# Fitting a Minibinder to a FlgN Family Protein

How do you bind a surface where greasy side chains and charged ones sit side by side? Covering the hydrocarbon is usually favorable, but every charge covered along with it gives up water and needs a partner in return. That is the problem posed by our target, a helical FlgN family protein from Lachnospiraceae.

Here is the target sequence: MDNTLNEFACSITLITDTVKELRQIEEQKAISASEGRHDKMDEFLKQEQVFLLKLRGLEQSRLRCMEAMGWKDLTFRGILSGLPKAQKERLLPLFTDLDRELGLLLDAKDSAQRIITLRLAEFQQALLKRGQSNQLFERKA

And here is our starting minibinder, 64 residues long: MSVEEALKKYPTIEGYKKWVDEFEEIFEPSKKSAREILLVLVKFVADLRGPEEGKKDLEKIEKM

Predicted complex (target, then binder):
């Protein structure tokens, strides 16, 4: 029981760390798109796939630990409400940190997607204008 | 890199178009990869934030 609780707490911490890494990748994507650079995107995608595989394993571990603790289908609030004070004080800051990092990841993903879309549209519009100008120069030459 | 700098770096229409197409091609897998990561977290979000808040987060993801 105590060993399973330790494994659960460890899985939450590792999930939080993985979410932080994914957020940083999203922020790097946004910077690259804002600067009009796409040469590092393959590297970002490879890094994401490594963390995605890790996240899937950690999520399975979390769910396995919750089932072993008798917490299947409980929310984290439900878990906390049934815990002694010492264990609640141990888990609450872990859940709080994870909630913050998840929010930051979702915000970073939304921001990166918006920036990439705007930059792509700007480059595509310049392509259309360039094609029109080049056709005019070729006819005059 | 600005639009003006990109036009200077890729002076032909064909070179510039190839570069823009590469940007778009890379962007599409990046969207899919990010979406896959968030979909792995679906159950986790519901467990962490409750079914109602988790539902709002999922709706935000689906609109990306």
């Amino acid at each position: 029981m105590d060993n399973t609780l330790n494994e659960f707490a460890c899985s939450i911490t590792l999930i939080t760390d993985t979410v932080k890494e994914l957020r940083q990748i999203e922020e790097q994507k946004a910077i690259s798109a804002s600067e009009g650079r796409h040469d590092k995107m393959d590297e970002f995608l490879k890094q994401e796939q490594v963390f995605l595989l890790k996240l899937r394993g950690l999520e399975q571990s979390r769910l396995r630990c919750m089932e072993a603790m008798g917490w299947k289908d409980l929310t984290f609030r439900g878990i906390l409400s049934g815990l002694p004070k010492a264990q609640k004080e141990r888990l609450l800051p872990l859940f709080t940190d994870l909630d913050r990092e998840l929010g930051l990841l979702l915000d970073a993903k939304d921001s990166a997607q918006r920036i990439i879309t705007l930059r792509l549209a700007e480059f595509q519009q310049a392509l259309l204008k360039r094609g029109q100008s080049n056709q005019l120069f070729e006819r005059k030459a | 890199m600005s639009v003006e700098e990109a036009l200077k770096k890729y002076p032909t229409i064909e070179g510039y178009k190839k570069w823009v197409d590469e940007f778009e091609e890379i962007f599409e897998p990046s969207k899919k990869s990010a979406r896959e990561i968030l979909l792995v977290l679906v159950k986790f979000v519901a467990d962490l934030r409750g079914p109602e808040e988790g539902k709002k987060d999922l709706e935000k993801i689906e609109k990306m």

The binder lays its long second helix along the target, with its first and third helices adding contacts. We compare each mutant with the baseline, meaning the best design so far. All the structures and binding outcomes are computational estimates, and none has been measured.

## The first half of the long helix

We begin with P29R. With this change, the binder is predicted to hold the target far more firmly. The binder's Pro29 only grazes target Leu45, whereas arginine rests against that leucine and forms a salt bridge with target Asp42. Proline also lacks the amide hydrogen that helical hydrogen bonding needs, so the gain may reflect a sounder helix as well as the charge pair. Contacts shift elsewhere too: binder Ala6 picks up target Phe123, while binder Lys60 loses its salt bridge to target Asp107. We carry P29R forward.

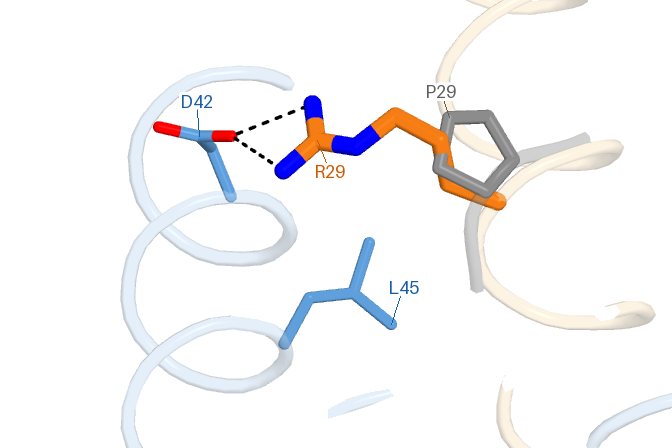
P29R beside target Asp42 and Leu45, with the old side chain in gray, the new one in orange and target residues in blue. Throughout, dashed lines are the polar contacts of just the one model drawn; the text goes by what most predictions agree on, which may be fewer bonds.

Against the target, the F23Y form is expected to perform on a par with the baseline. The binder's Phe23 nestles among target Ala33, His38, Met41, Arg119, Leu120 and Phe123. Tyrosine keeps most of that company, trading Ala33 and Met41 for Ile116, but its hydroxyl finds no hydrogen bond on the target. The ring seems to be what matters, and we keep phenylalanine.

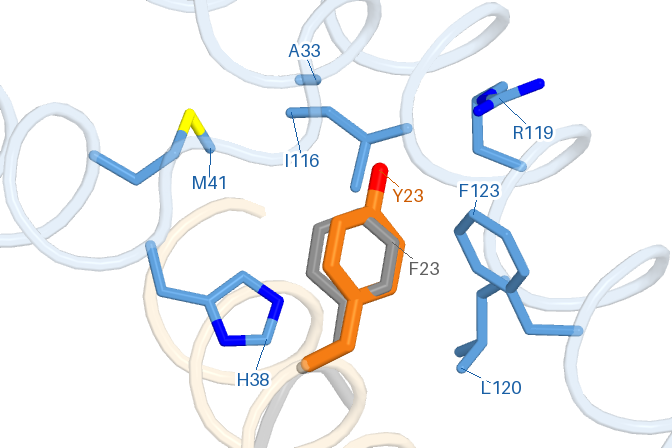
F23Y among target residues including His38, Arg119, Leu120 and Phe123.

According to the structural model, I13K leaves binding essentially unaffected. At the start of the long helix, binder Ile13 lies against target Arg130 and Asn134. Lysine keeps only the arginine contact and gains no acidic partner. This end of the interface appears forgiving, and the baseline stands.

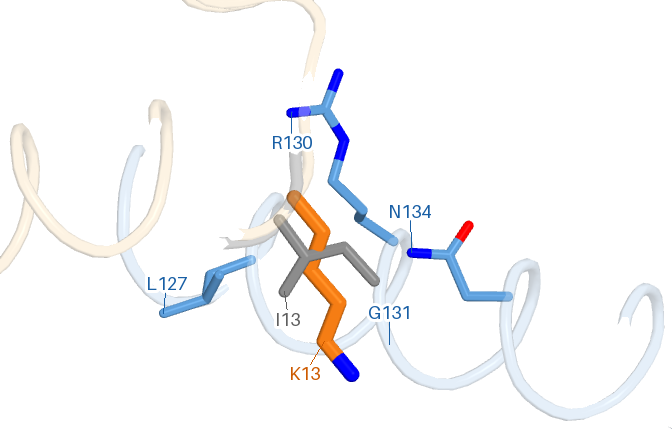
I13K near target Leu127, Arg130 and Asn134.

## Hydrophobic contacts along the long helix

With F44I, the binder is predicted to hold the target about as firmly. Binder Phe44 touches target Ile15, Glu59, Arg62, Phe76 and Leu98, and the smaller isoleucine no longer reaches Phe76 or Leu98. Meanwhile, binder Leu41 meets target Leu102 and binder Val40 meets target Glu59, which may offset the loss. Phe44 stays.

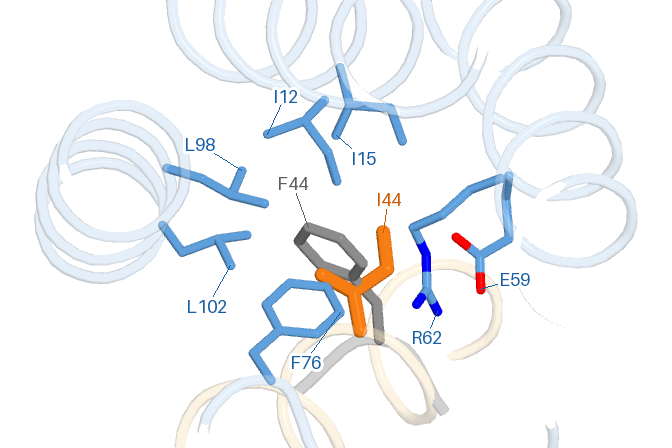
F44I surrounded by target Ile15, Glu59, Arg62, Phe76 and Leu98.

One turn back along the helix, the V40I form performs level with the baseline in the calculation. Valine and isoleucine both lean on target Leu55 and Arg56. The extra carbon reaches no new partner, which probably explains why it adds nothing, and we retain valine.

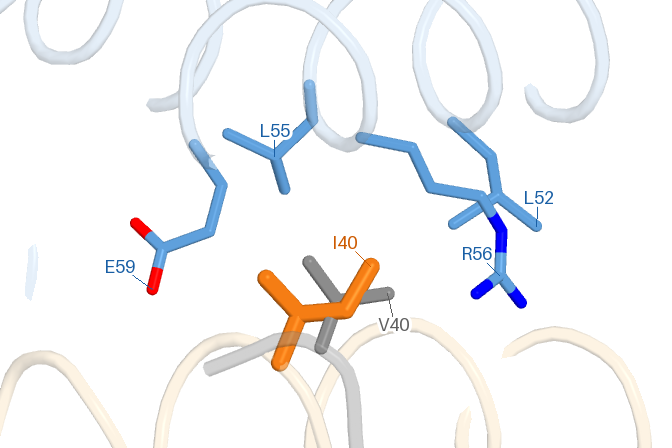
V40I facing target Leu52, Leu55, Arg56 and Glu59.

Now take V20R/F44L. In the model, this pair makes no real difference to binding. Binder Arg20 preserves valine's contacts with target Phe123 and Gln124 and adds a hydrogen bond to the glutamine. Binder Leu44 keeps target Arg62, Phe76 and Leu98 but lets go of Ile15 and Glu59, and binder Leu41 again meets target Leu102. The changes could each be neutral, or they could cancel. Neither goes forward.

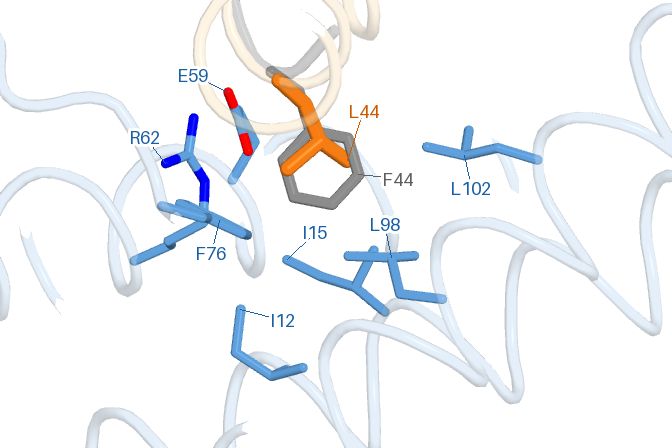
The F44L change, with target Ile15, Glu59, Arg62, Phe76 and Leu98.

## The middle and far end of the long helix

With S30D, the predicted grip on the target is about the same. Binder Ser30 hydrogen-bonds to target Lys29, and aspartate turns that into a salt bridge. But it also brings negative charge close to target Glu26 and Glu48. Attraction and repulsion plausibly balance, and serine remains.

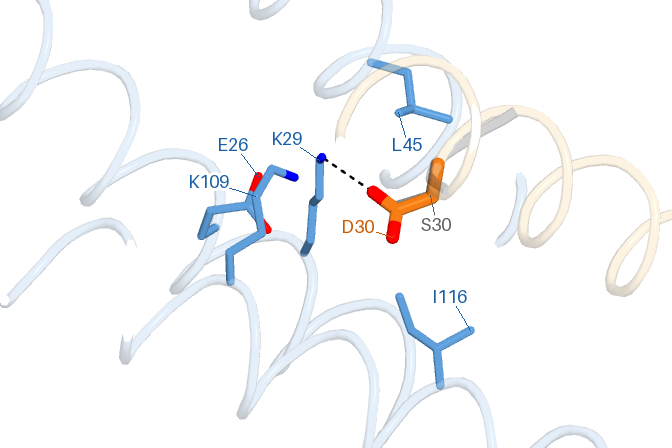
S30D near target Glu26, Lys29 and Lys109.

Against the target, the A34G form is computed to match the baseline. Binder Ala34 only brushes target Lys109, and glycine does likewise, so the methyl group apparently contributes little to the interface. Glycine generally makes a helix less stable, though no cost shows here. The baseline is unchanged.

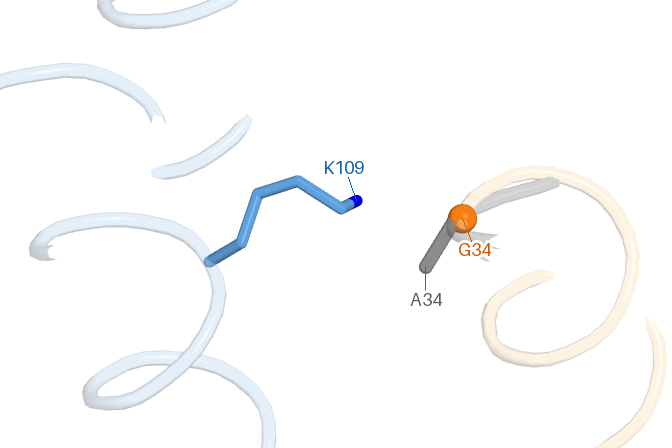
A34G opposite target Lys109.

According to the structural model, L48Y leaves binding about where it is. Binder Leu48 sits against target Phe76, Leu98 and Asp99, and tyrosine exchanges Leu98 for Phe95. Other contacts come and go: binder Leu38 gains target Leu106, while binder Phe44 loses target Ile15. The larger ring seems to redistribute the packing without improving it, so we stay with leucine.

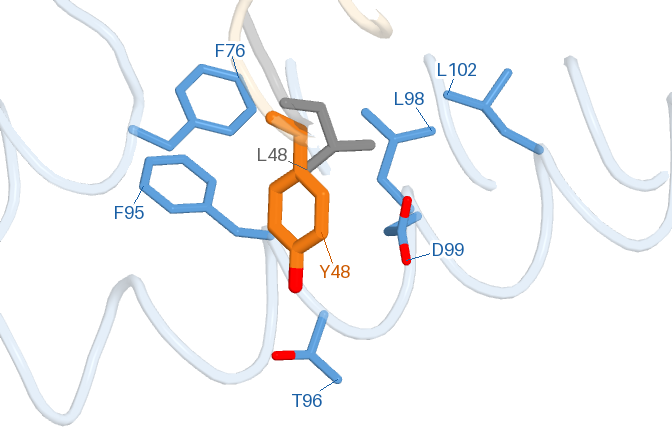
L48Y among target Phe76, Phe95, Leu98 and Asp99.

With I26L/A34D, the binder is predicted to hold the target more firmly. Binder Leu26 keeps isoleucine's contacts with target His38 and Met41 and also reaches Asp42. Where alanine makes only glancing contact, binder Asp34 forms salt bridges with target Lys29 and Lys109, although target Glu26 and Glu48 are close by.

Compare that with S30D, which faces the same acids but pairs only with target Lys29. Engaging Lys109 as well may tip the balance. Leucine may also fit better, and it favors a helix more than isoleucine does. Since neither change is tested alone, we cannot divide the credit. Both enter the baseline.

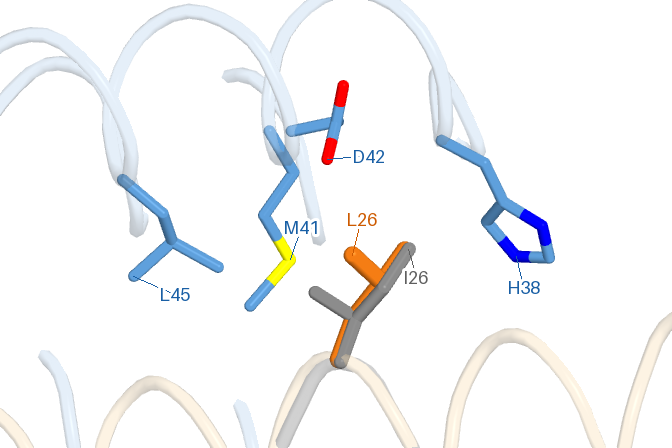
The I26L change, beside target His38, Met41, Asp42 and Leu45.

## The third helix and the tail

Against the target, the M64Q form is expected to do about as well as the baseline. Met64, the binder's terminal residue, scarcely reaches target Gln113. Glutamine is a more natural match for this polar patch, but it only skims target Asp110 and Gln113. We do not adopt it.

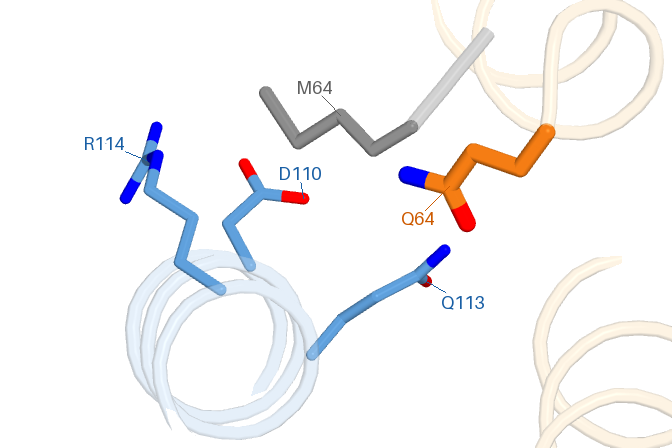
M64Q near target Asp110, Gln113 and Arg114.

What about M64K? The model again shows binding essentially unaffected. Unlike methionine, lysine forms a salt bridge with target Asp110 and settles against Gln113. At a chain end, which is likely mobile and well hydrated, such a pair may do little more than repay the cost of forming it. Methionine stays.

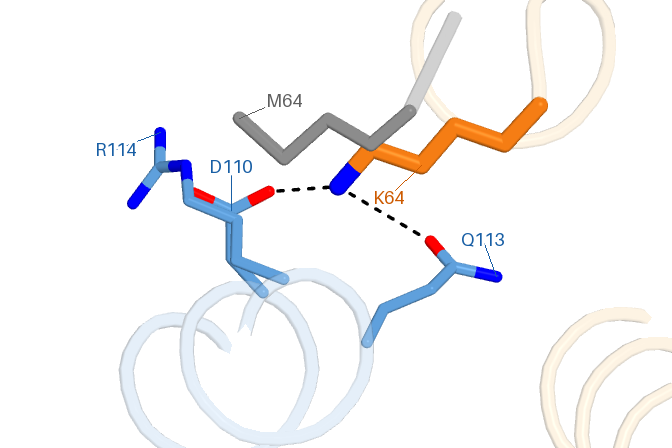
M64K near target Asp110, Gln113 and Arg114.

With D57L, the binder's predicted hold on the target is firmer. Asp57, in the binder's third helix, makes only marginal contact with target Leu106, and leucine has no consistent target contact at all. The contacts therefore do not explain the gain. Leucine favors helices more than aspartate does and might steady the binder's own fold, but that is conjecture. D57L joins the baseline.

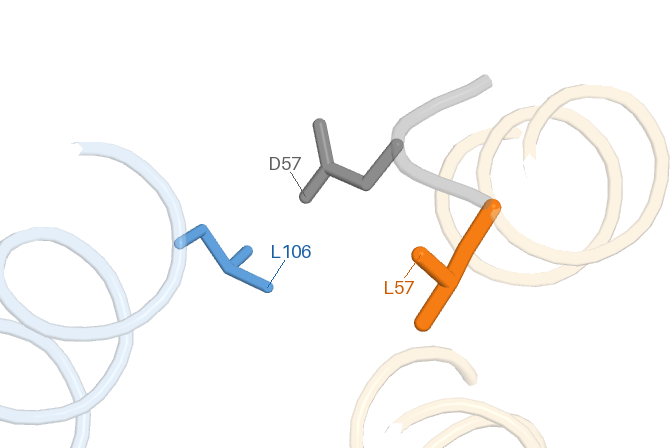
D57L with target Leu106.

## The second half of the long helix

Against the target, the E36K form is predicted to perform much like the baseline. Binder Glu36 hydrogen-bonds to target Gln49 and lies along Leu52. Lysine loses the hydrogen bond but keeps the leucine contact. Since reversing the charge matters so little, the hydrocarbon stem may be the useful part. We keep glutamate.

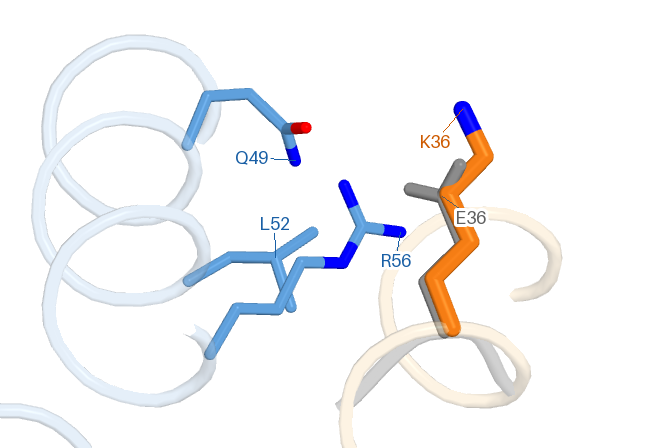
E36K facing target Gln49, Leu52 and Arg56.

According to the structural model, F44H/A46H has little effect on binding. Binder His44 retains target Ile15, Glu59 and Arg62, gives up Phe76 and Leu98, and adds a hydrogen bond to Glu59. Binder Leu48 picks up target Phe95 and Leu98, perhaps in compensation. At binder position 46, alanine and histidine alike hardly meet target Thr75. Neither change is kept.

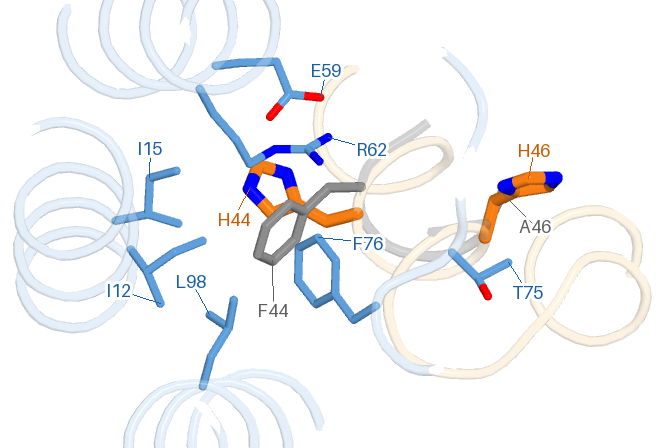
F44H/A46H with target Ile15, Glu59, Arg62, Thr75, Phe76 and Leu98.

## The first loop and the start of the long helix

With T12F, the binder is expected to hold on about as firmly. Thr12, in the loop before the binder's long helix, just grazes target Arg130. An aromatic ring can stack on arginine, but this phenylalanine stays equally peripheral. New contacts elsewhere, from binder Ile13 to target Leu127 and binder Phe27 to target Leu120, bring no evident benefit. Threonine remains.

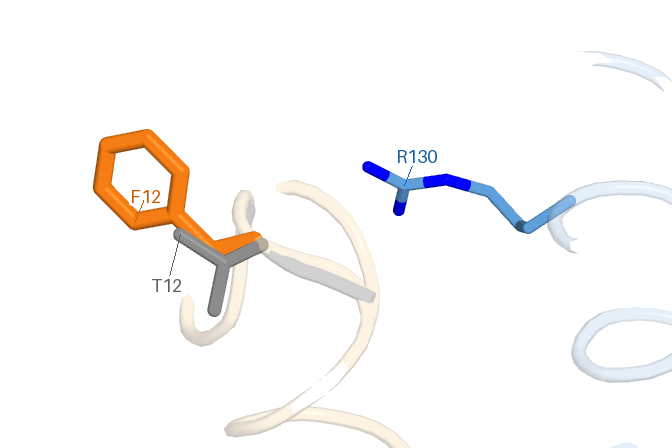
T12F beside target Arg130.

Against the target, the W19F form is computed to be on a par with the baseline. Binder Trp19 rests on target His38 and Phe123 and hydrogen-bonds with the histidine. Phenylalanine loses that hydrogen bonding but keeps the packing and adds target Gly36. Binder Glu22 now hydrogen-bonds to target His38, which may make up the difference. We keep tryptophan.

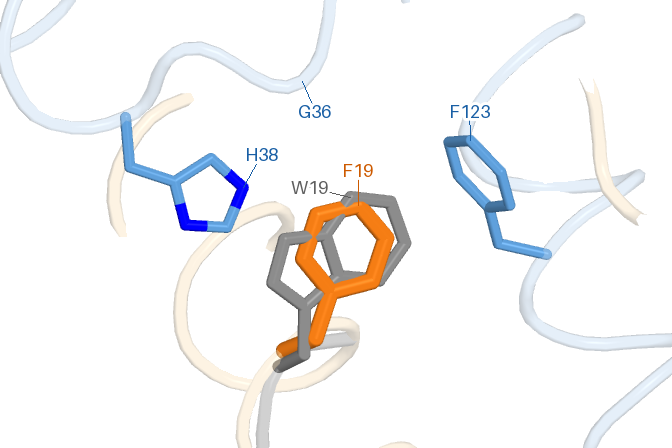
W19F with target Gly36, His38 and Phe123.

## The interface as a whole

The best design carries I26L/P29R/A34D/D57L. It is predicted to bind far better than the start, and its interface is modelled with confidence.

Here is its sequence: MSVEEALKKYPTIEGYKKWVDEFEELFERSKKSDREILLVLVKFVADLRGPEEGKKLLEKIEKM

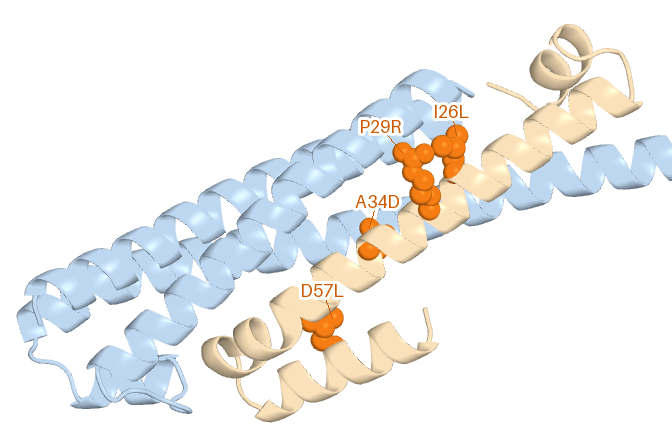
The whole final complex, with the target in pale blue, the binder in pale orange and the side chains changed by I26L/P29R/A34D/D57L as orange spheres.

So what does this target want? The predictions favor a long helix with hydrophobic patches on either side of a charged middle. In the first patch, binder Tyr16, Trp19, Phe23, Leu26 and Phe27 cover the surface around target His38, Ile116 and Phe123, and the alternative aromatic rings tried at 19 and 23 serve about equally well. In the second, binder Ile37, Val40, Phe44 and Leu48 cover target Leu52, Leu55, Phe76 and Leu98, with some latitude in size at 40, 44 and 48. Beside them, binder Asp47 and Arg49 pair with target Arg62 and Asp99, though no mutant tests their importance.

In the middle, the predictions most strongly favor arginine over proline at binder position 29, opposite target Asp42. They also favor binder Asp34, between target Lys29 and Lys109, in combination with binder Leu26. Away from direct contact, they prefer leucine to aspartate at binder position 57.

They suggest avoiding proline in the middle of the long helix, and not counting on extra bulk at the rim or on a salt bridge for its own sake. Before you add a charge, look at which like charges it will meet, which partners it can reach, and whether the backbone will hold it in place.